The target is a DUF1871 domain-containing protein from Bacillaceae.

Target sequence: METKELNQQLVRILNEWDPFGCGYGEYDPEIADVIFAVHEIEDAHNLAIKIQSIYEHSFEELLSFEGCLLLAKTLLALKGQASCNL

Starting nanobody (numbered sequentially along the chain, as is the target): EVQLVESGGGLVQAGGSLRLSCAASGFTGRILIMDWYRQAPGKQRVVVASILNSGITSYSNSVKGRFTISRDNAKNTVYLQMNSLKPEDTAVYYCAALDSVGRDGGLVKYWGQGTQVTVSS

Predicted structure:
Amino acid sequence: METKELNQQLVRILNEWDPFGCGYGEYDPEIADVIFAVHEIEDAHNLAIKIQSIYEHSFEELLSFEGCLLLAKTLLALKGQASCNL
Amino acid sequence: EVQLVESGGGLVQAGGSLRLSCAASGFTGRILIMDWYRQAPGKQRVVVASILNSGITSYSNSVKGRFTISRDNAKNTVYLQMNSLKPEDTAVYYCAALDSVGRDGGLVKYWGQGTQVTVSS
């Protein structure tokens, strides 16, 4: 239940990000990989590297690390809200 | 110039209510998410509520059911309605926004200066 809500929020925020001008909602495979990475990686720096790798694999272009780090921190903050179900 | 300006803080008795506002201006990109954070004395700054551009909201467990985040897109303003306030809610409350500002995936986080909320018993 909490995990489903988190994943929905992650999809919504990632769909608002169009780093290569392909159109909003045109990143479904990358978004799925990022969501998996959010559940696997607790460190923002490592998650940022993973986000860069995911998008570089698909588009062969390197995203700004500083941008990916800000995004990673945001996604992990959302995860922290969901994981505290008391 | 990008600005986030918080208002609505103050002193309130336990059990009372306050409504915080965060007026956003000067943004040239697409805001992905806006947040309310708080920092209690001697504590780390932590997120308490978030609202996505789509309108979807999330809350920390400590405020869920008591606080409500909302947005007025016409005024580019985010609100935090704080009900059933407790002394433990005493903190400086900060508005933050994650803005998408470039074609190379550029993202920037902006912070307001904060507004003090004090809840007396």

All structures and changes in binding described here are computational predictions, and none has been checked by experiment.

## Round 1: Ile56Asp and Asp104Leu

Ile56Asp in CDR2 and Asp104Leu in CDR3 are together predicted to be highly advantageous. The starting nanobody cannot be placed reliably on the target, whereas this variant can. Asp56 lies against target Gln9 and Arg12 and forms a salt bridge with the arginine. Leu104 rests on target Phe20 and Glu61, and its backbone hydrogen bonds to the target backbone at Pro19 and Ser64.

A carboxylate suits a neighbouring arginine, and a hydrophobic side chain suits an aromatic ring, so either mutation could contribute. The double mutant becomes the baseline.

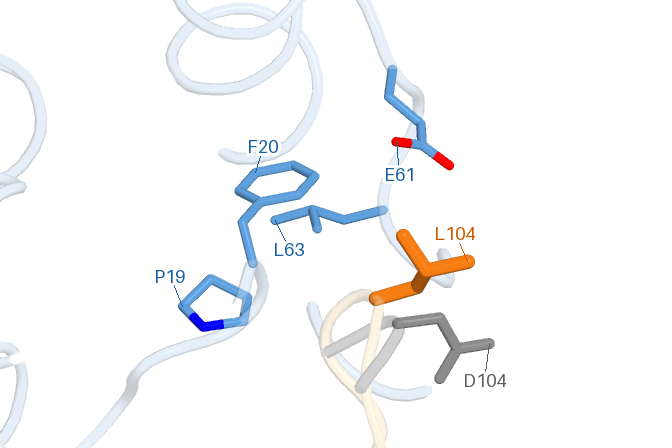
Asp104Leu is shown with the old side chain in gray, the new one in orange, and target Pro19, Phe20, Glu61 and Leu63 in blue. In every panel, a dashed line is a polar contact in that particular model; the text counts only contacts that most of the models share.

## Round 2: Ser50Gln and Ser58Arg

The CDR2 pair Ser50Gln and Ser58Arg is predicted to be severely damaging. In the baseline, both serines hydrogen bond to target Gln81. Gln50 loses that bond and only grazes target Leu78, while Arg58 keeps its bond and extends to target Gln9 and Leu78. Among other shifts, binder Leu32 and Ile33 lose contact with target Ile13 and Thr74, respectively. The longer side chains may crowd a closely fitting surface, and both serines are retained.

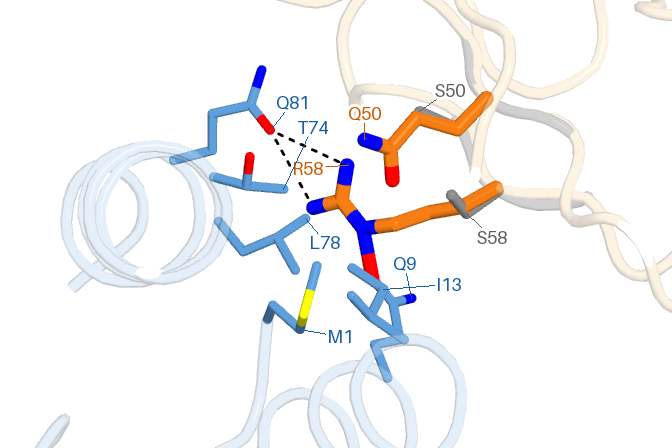
Ser58Arg and Ser50Gln appear near target Gln9, Leu78 and Gln81, with the old binder laid onto the new pose.

## Round 3: Arg30Ser

On its own, Arg30Ser in CDR1 is predicted to be very harmful. Arg30 forms a salt bridge with target Glu16 and leans on target Tyr24, whereas serine scarcely reaches the glutamate. Binder Leu32 also parts from target Ile13, and a new backbone hydrogen bond between binder Gly105 and target Pro19 does not compensate. The position appears to need length, positive charge or both, so the baseline keeps arginine.

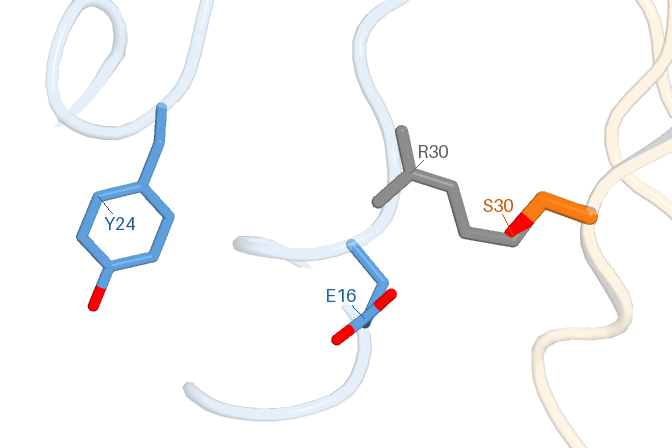
Arg30Ser is shown beside target Glu16 and Tyr24.

## Round 4: Arg30Lys and Thr57Asn

Combining Arg30Lys in CDR1 with Thr57Asn in CDR2 is predicted to be harmful. Lysine preserves the salt bridge to target Glu16 but gives up the contact with target Tyr24. Binder position 57 keeps its backbone hydrogen bond to target Gln9. Charge alone may not replace the flat, hydrogen-bonding guanidinium group of arginine, although a cost from Asn57 cannot be excluded. Neither mutation is kept.

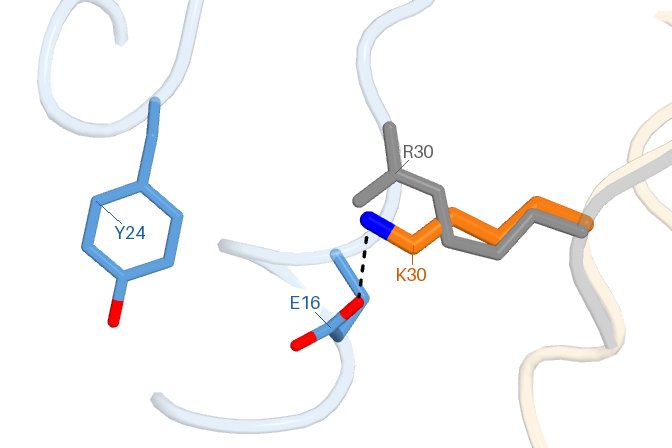
Target Glu16 and Tyr24 are drawn next to Arg30Lys.

## Round 5: Ile33Ser and Leu104Ile

Ile33Ser in CDR1, made with Leu104Ile in CDR3, is predicted to be highly damaging. Ile33 sits against Ile13, Thr74 and Leu78 on the target's helices, and the small, polar serine only brushes the first two. Ile104 retains the backbone bond to target Pro19 but loses the one to Ser64, along with the packing against Phe20 and Glu61. Binder Leu98 also leaves target Leu70. Both mutated sites lose packing, so either may be responsible, and the baseline stands.

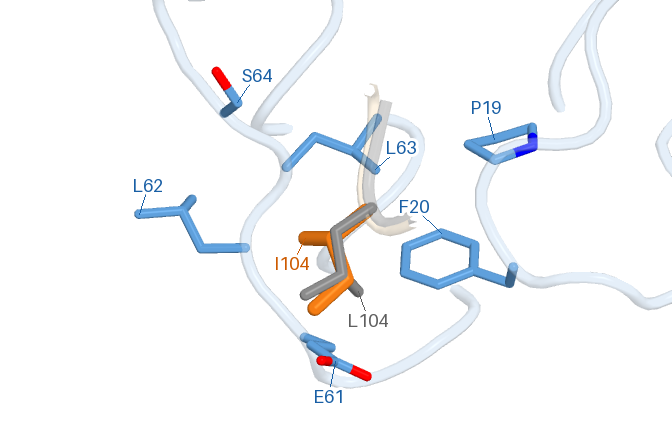
Leu104Ile is shown with target Pro19, Phe20 and Glu61 through Ser64.

## Round 6: Leu98Asp and Ser100Thr

In CDR3, Leu98Asp and Ser100Thr are jointly predicted to be very harmful. In the baseline, Leu98 covers target Leu70 and Thr74, while Ser100 makes only glancing contact with target Trp17. The variant has no reliable bound arrangement, so its contacts cannot be assessed. Placing a charge against a largely nonpolar helical surface is a plausible cause, but Thr100 is not tested separately. Both mutations are discarded.

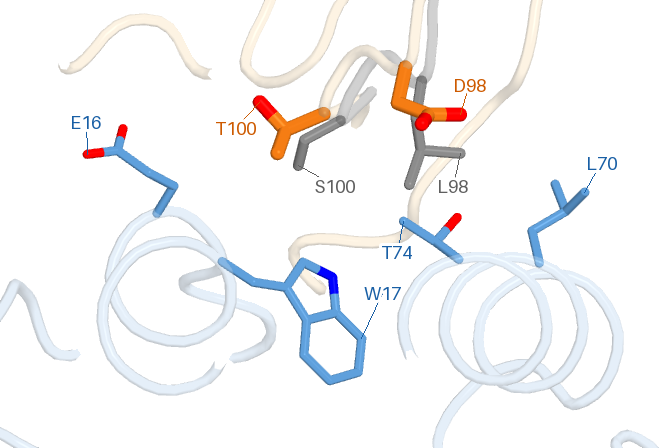
Leu98Asp and Ser100Thr appear near target Trp17, Leu70 and Thr74, with the variant laid onto the earlier design's pose.

## Round 7: Ile33Lys and Asp56Ser

Pairing Ile33Lys in CDR1 with Asp56Ser in CDR2 is predicted to be severely damaging. Again, the nanobody cannot be positioned with confidence. Judging from the baseline, lysine would bring a charge into the patch formed by target Ile13, Thr74 and Leu78, and serine would remove the salt bridge to target Arg12. Either change could destabilize the complex, and neither is carried forward.

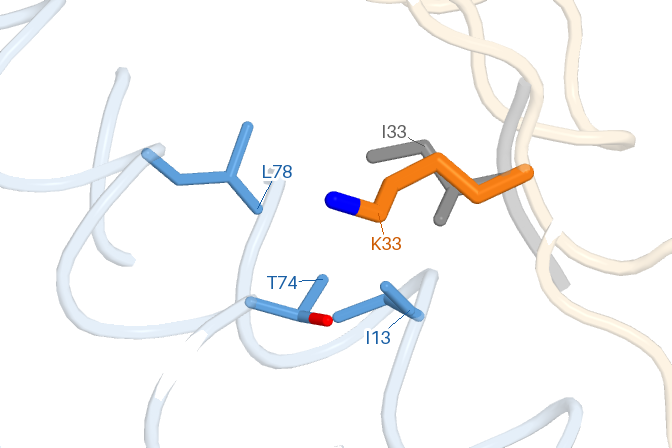
Ile33Lys is shown by target Ile13, Thr74 and Leu78, with the variant superimposed on the earlier design's pose.

## Round 8: Ile33Leu

The single CDR1 mutation Ile33Leu is predicted to be harmful. Leucine stays in contact with target Thr74 but no longer meets Ile13 or Leu78. Because the two side chains match in size and are similarly hydrophobic, the result points to shape: isoleucine branches next to the backbone, which may put its bulk where these helices can use it. Ile33 remains.

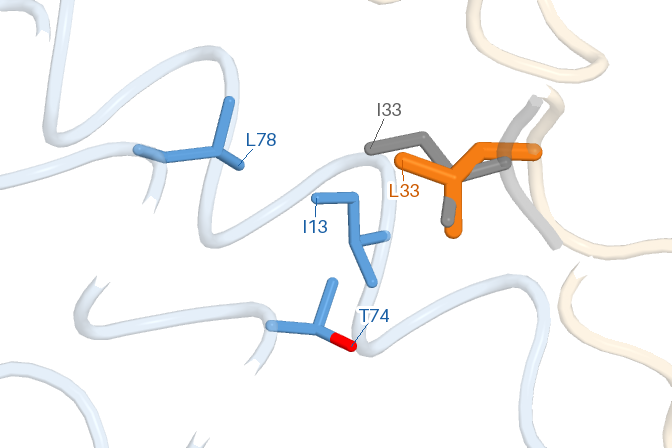
Target Ile13, Thr74 and Leu78 are drawn around Ile33Leu.

## Round 9: Asp56Ser and Val108Glu

Asp56Ser in CDR2 and Val108Glu in CDR3 are predicted to be damaging as a pair. Ser56 hydrogen bonds to target Gln9 and Arg12, replacing the aspartate's packing and salt bridge. Binder position 108 only skims target Leu70 with either side chain. Nearby CDR2 contacts rearrange, and binder Lys64 gains a salt bridge to target Glu5. Losing the charge pair with Arg12 is the likelier cause, though it is not isolated. The baseline is unchanged.

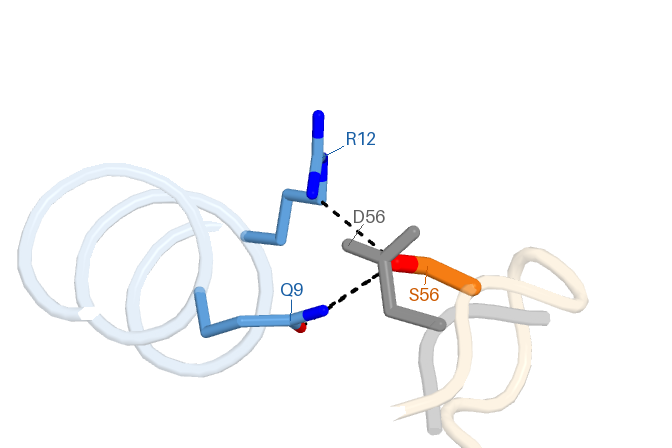
Asp56Ser is shown with target Gln9 and Arg12.

## Round 10: Ser100Met and Leu104Gly

The CDR3 combination of Ser100Met and Leu104Gly is predicted to be very harmful. Met100 gains packing against target Trp17 and Asp18, and binder Gly105 adds a backbone hydrogen bond to that tryptophan. Gly104, however, keeps only the backbone bond to target Pro19 and loses Phe20, Glu61 and Ser64. Removing the leucine side chain, and perhaps loosening the loop, may outweigh whatever methionine adds. The pair is not adopted.

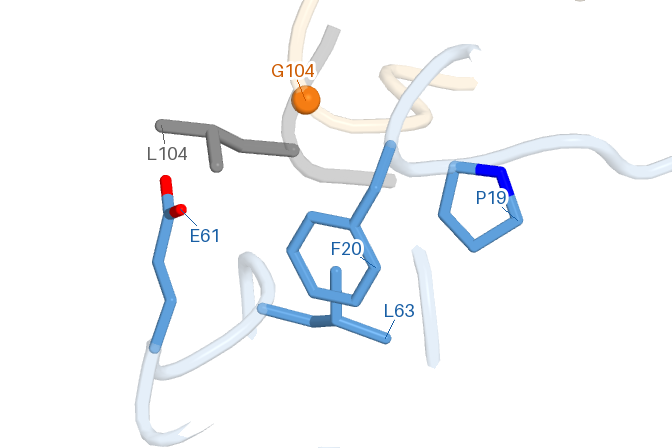
Leu104Gly appears beside target Pro19, Phe20, Glu61 and Leu63.

## Round 11: Asp99Ser

Asp99Ser in CDR3 is predicted to be helpful. Neither residue contacts the target consistently, so the effect is presumably indirect. Further along the loop, Leu104 gains contact with target Leu63, while Gly105 takes over its backbone bond to target Pro19 and adds one to Trp17. Binder Arg30 and Leu52 lose their respective contacts with target Tyr24 and Ile13, which suggests that these are dispensable. Serine may let CDR3 settle differently, and it joins the baseline.

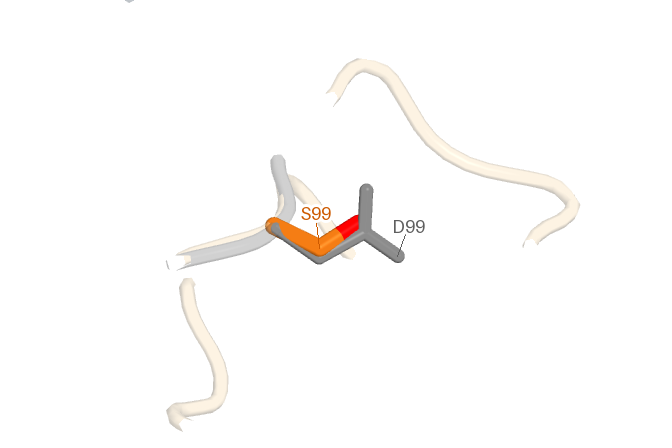
Asp99Ser is shown with no target residue close enough to be drawn.

## Round 12: Asn53Arg and Ser54Trp

Together, the adjacent CDR2 mutations Asn53Arg and Ser54Trp are predicted to be highly damaging. Arg53 replaces a hydrogen bond to target Glu16 with a salt bridge, and Trp54 keeps the contact with target Arg12 while also reaching Glu16. These local gains do not explain the result. Binder Leu32 does lose target Ile13, hinting that the added bulk disturbs neighbouring packing. The round 11 design remains the baseline.

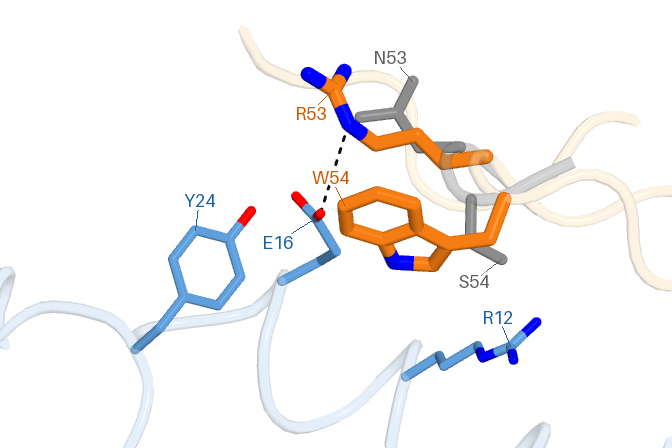
Ser54Trp and Asn53Arg are shown with target Arg12, Glu16 and Tyr24.

## Round 13: Val101Ile

Val101Ile in CDR3 is predicted to be harmless, leaving the design about level with the baseline. Neither side chain makes lasting contact with the target, so the extra carbon probably has little to engage or obstruct. With no clear gain, valine is kept.

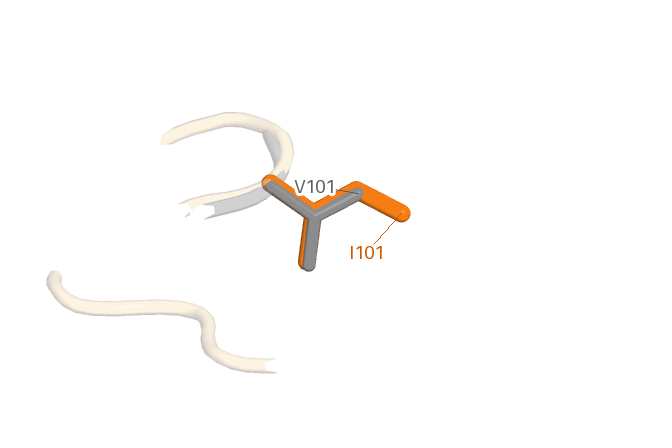
Val101Ile appears alone, as no target residue lies near enough to be drawn.

## Round 14: Ile33Val

In CDR1, Ile33Val is predicted to be tolerated, with essentially no change. Ile33 touches target Ile13 and Thr74 in the current baseline, and valine keeps only Ile13. Leucine in round 8 keeps Thr74 instead and fares worse than its baseline. The comparison suggests that branching next to the backbone and contact with target Ile13 matter more than volume. The baseline retains isoleucine.

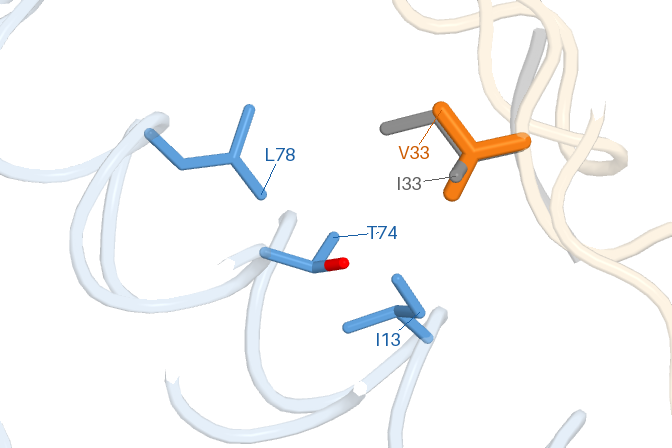
Ile33Val is shown against target Ile13, Thr74 and Leu78.

## Round 15: Asn53Gly and Val108Glu

Asn53Gly in CDR2, combined with Val108Glu in CDR3, is predicted to be advantageous. Glycine gives up the asparagine's hydrogen bond and packing with target Glu16, and Glu108, like valine, lies at the fringe of target Leu70. The contacts therefore do not account for the gain. Glycine might ease backbone strain, or glutamate might suit an exposed site, but neither is tested alone. Both mutations enter the baseline.

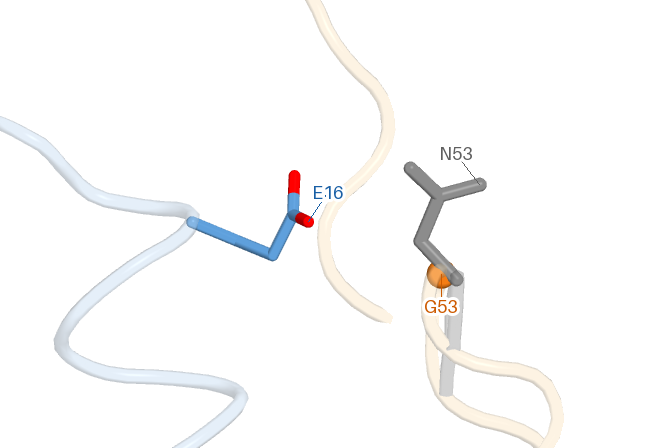
Asn53Gly is drawn next to target Glu16.

## Round 16: Ser58Leu

The CDR2 mutation Ser58Leu is predicted to be severely damaging. Leucine exchanges the hydrogen bond to target Gln81 for contacts with target Met1, Gln9 and Leu78. Although other CDR2 residues gain contacts, binder Leu32 and Ile33 both separate from target Ile13, and Ile33 also leaves target Thr74. As with arginine in round 2, a larger residue here seems to prop CDR1 away from the helices. Ser58 stays.

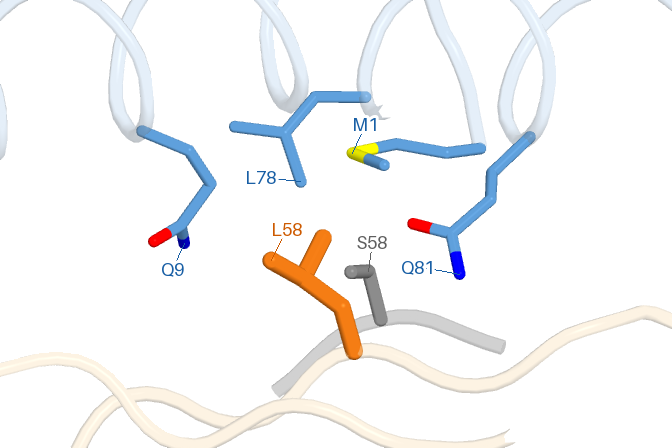
Ser58Leu is shown among target Met1, Gln9, Leu78 and Gln81.

## Round 17: Leu104Phe

Leu104Phe in CDR3 is predicted to be tolerated, with no clear gain or loss. Phenylalanine reproduces the leucine's contacts with target Phe20, Glu61 and Leu63, as well as the backbone bond to Ser64. These target loops appear to accept either residue, perhaps because both are hydrophobic and, unlike isoleucine, unbranched at the first side-chain carbon. Leucine remains in the baseline.

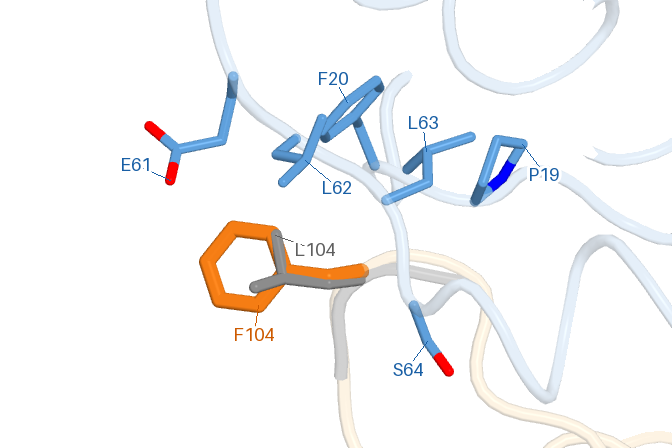
Leu104Phe appears with target Pro19, Phe20 and Glu61 through Ser64.

## Round 18: Arg103Lys and Leu107Ile

Making Arg103Lys and Leu107Ile together in CDR3 is predicted to be harmful. Binder position 103 has no persistent partner on the target in either form, and Ile107 meets target Trp17, Gly67, Leu70 and Leu71, as leucine does. The losses lie elsewhere: binder Tyr59 drops its backbone hydrogen bond to target Gln81, and binder Leu98 leaves target Leu70. Altered branching at position 107 could shift the nanobody, but Lys103 may also contribute. Neither mutation is retained.

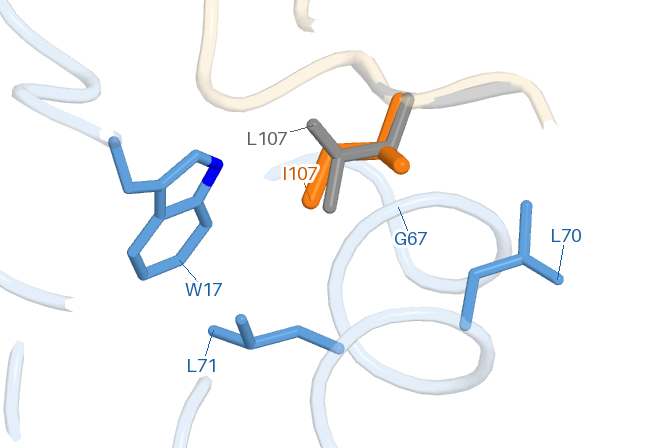
Leu107Ile is shown with target Trp17, Gly67, Leu70 and Leu71.

## The resulting design

The best design overall is the round 15 variant, which carries Asn53Gly, Ile56Asp, Asp99Ser, Asp104Leu and Val108Glu. It is predicted to bind far better than the starting nanobody, and its interface is modelled with confidence.

Final sequence: EVQLVESGGGLVQAGGSLRLSCAASGFTGRILIMDWYRQAPGKQRVVVASILGSGDTSYSNSVKGRFTISRDNAKNTVYLQMNSLKPEDTAVYYCAALSSVGRLGGLEKYWGQGTQVTVSS

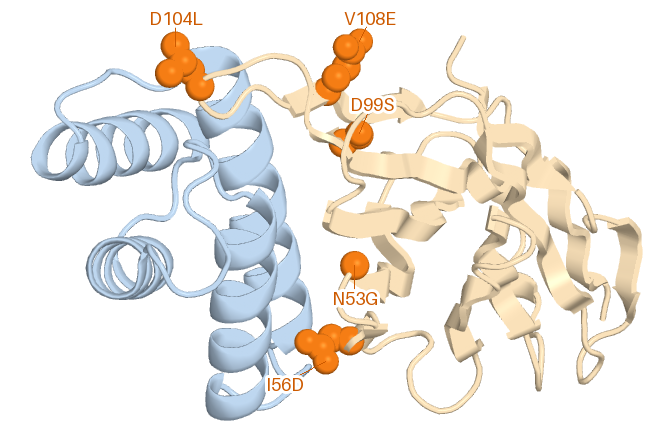
The whole final complex is shown with the target in pale blue, the binder in pale orange, and the side chains that differ from the start as orange spheres.

## What the predictions favor

The predictions favor a binder that lays well-fitted hydrophobic side chains on the target's helices. Binder Leu32 and Ile33 between them cover target Ile13, Trp17, Thr74 and Leu78, while binder Leu98 and Leu107 cover the surface around target Leu70. Binder position 33 does best with isoleucine or valine. At binder position 104, leucine or phenylalanine fits against target Phe20, Glu61 and Leu63, supported by backbone hydrogen bonds from this residue and its neighbour Gly105.

Around this core, the favored polar residues are binder Arg30 facing target Glu16, binder Asp56 paired with target Arg12, and small serines at binder positions 50 and 58 that hydrogen bond to target Gln81. Serine is also preferred to aspartate at binder position 99, and Gly53 and Glu108 are favored as a pair, though none of these grips the target directly.

The predictions argue against enlarging Ser58 or shortening Arg30 to serine. On the less direct evidence of paired mutations, they also disfavor polar or charged residues at binder positions 33 and 98, glycine or isoleucine at 104, and added bulk at 50, 53 and 54. New contacts are a poor trade when they come at the expense of the core, and every variant that separates binder Leu32 from target Ile13 is predicted to bind far worse than its baseline.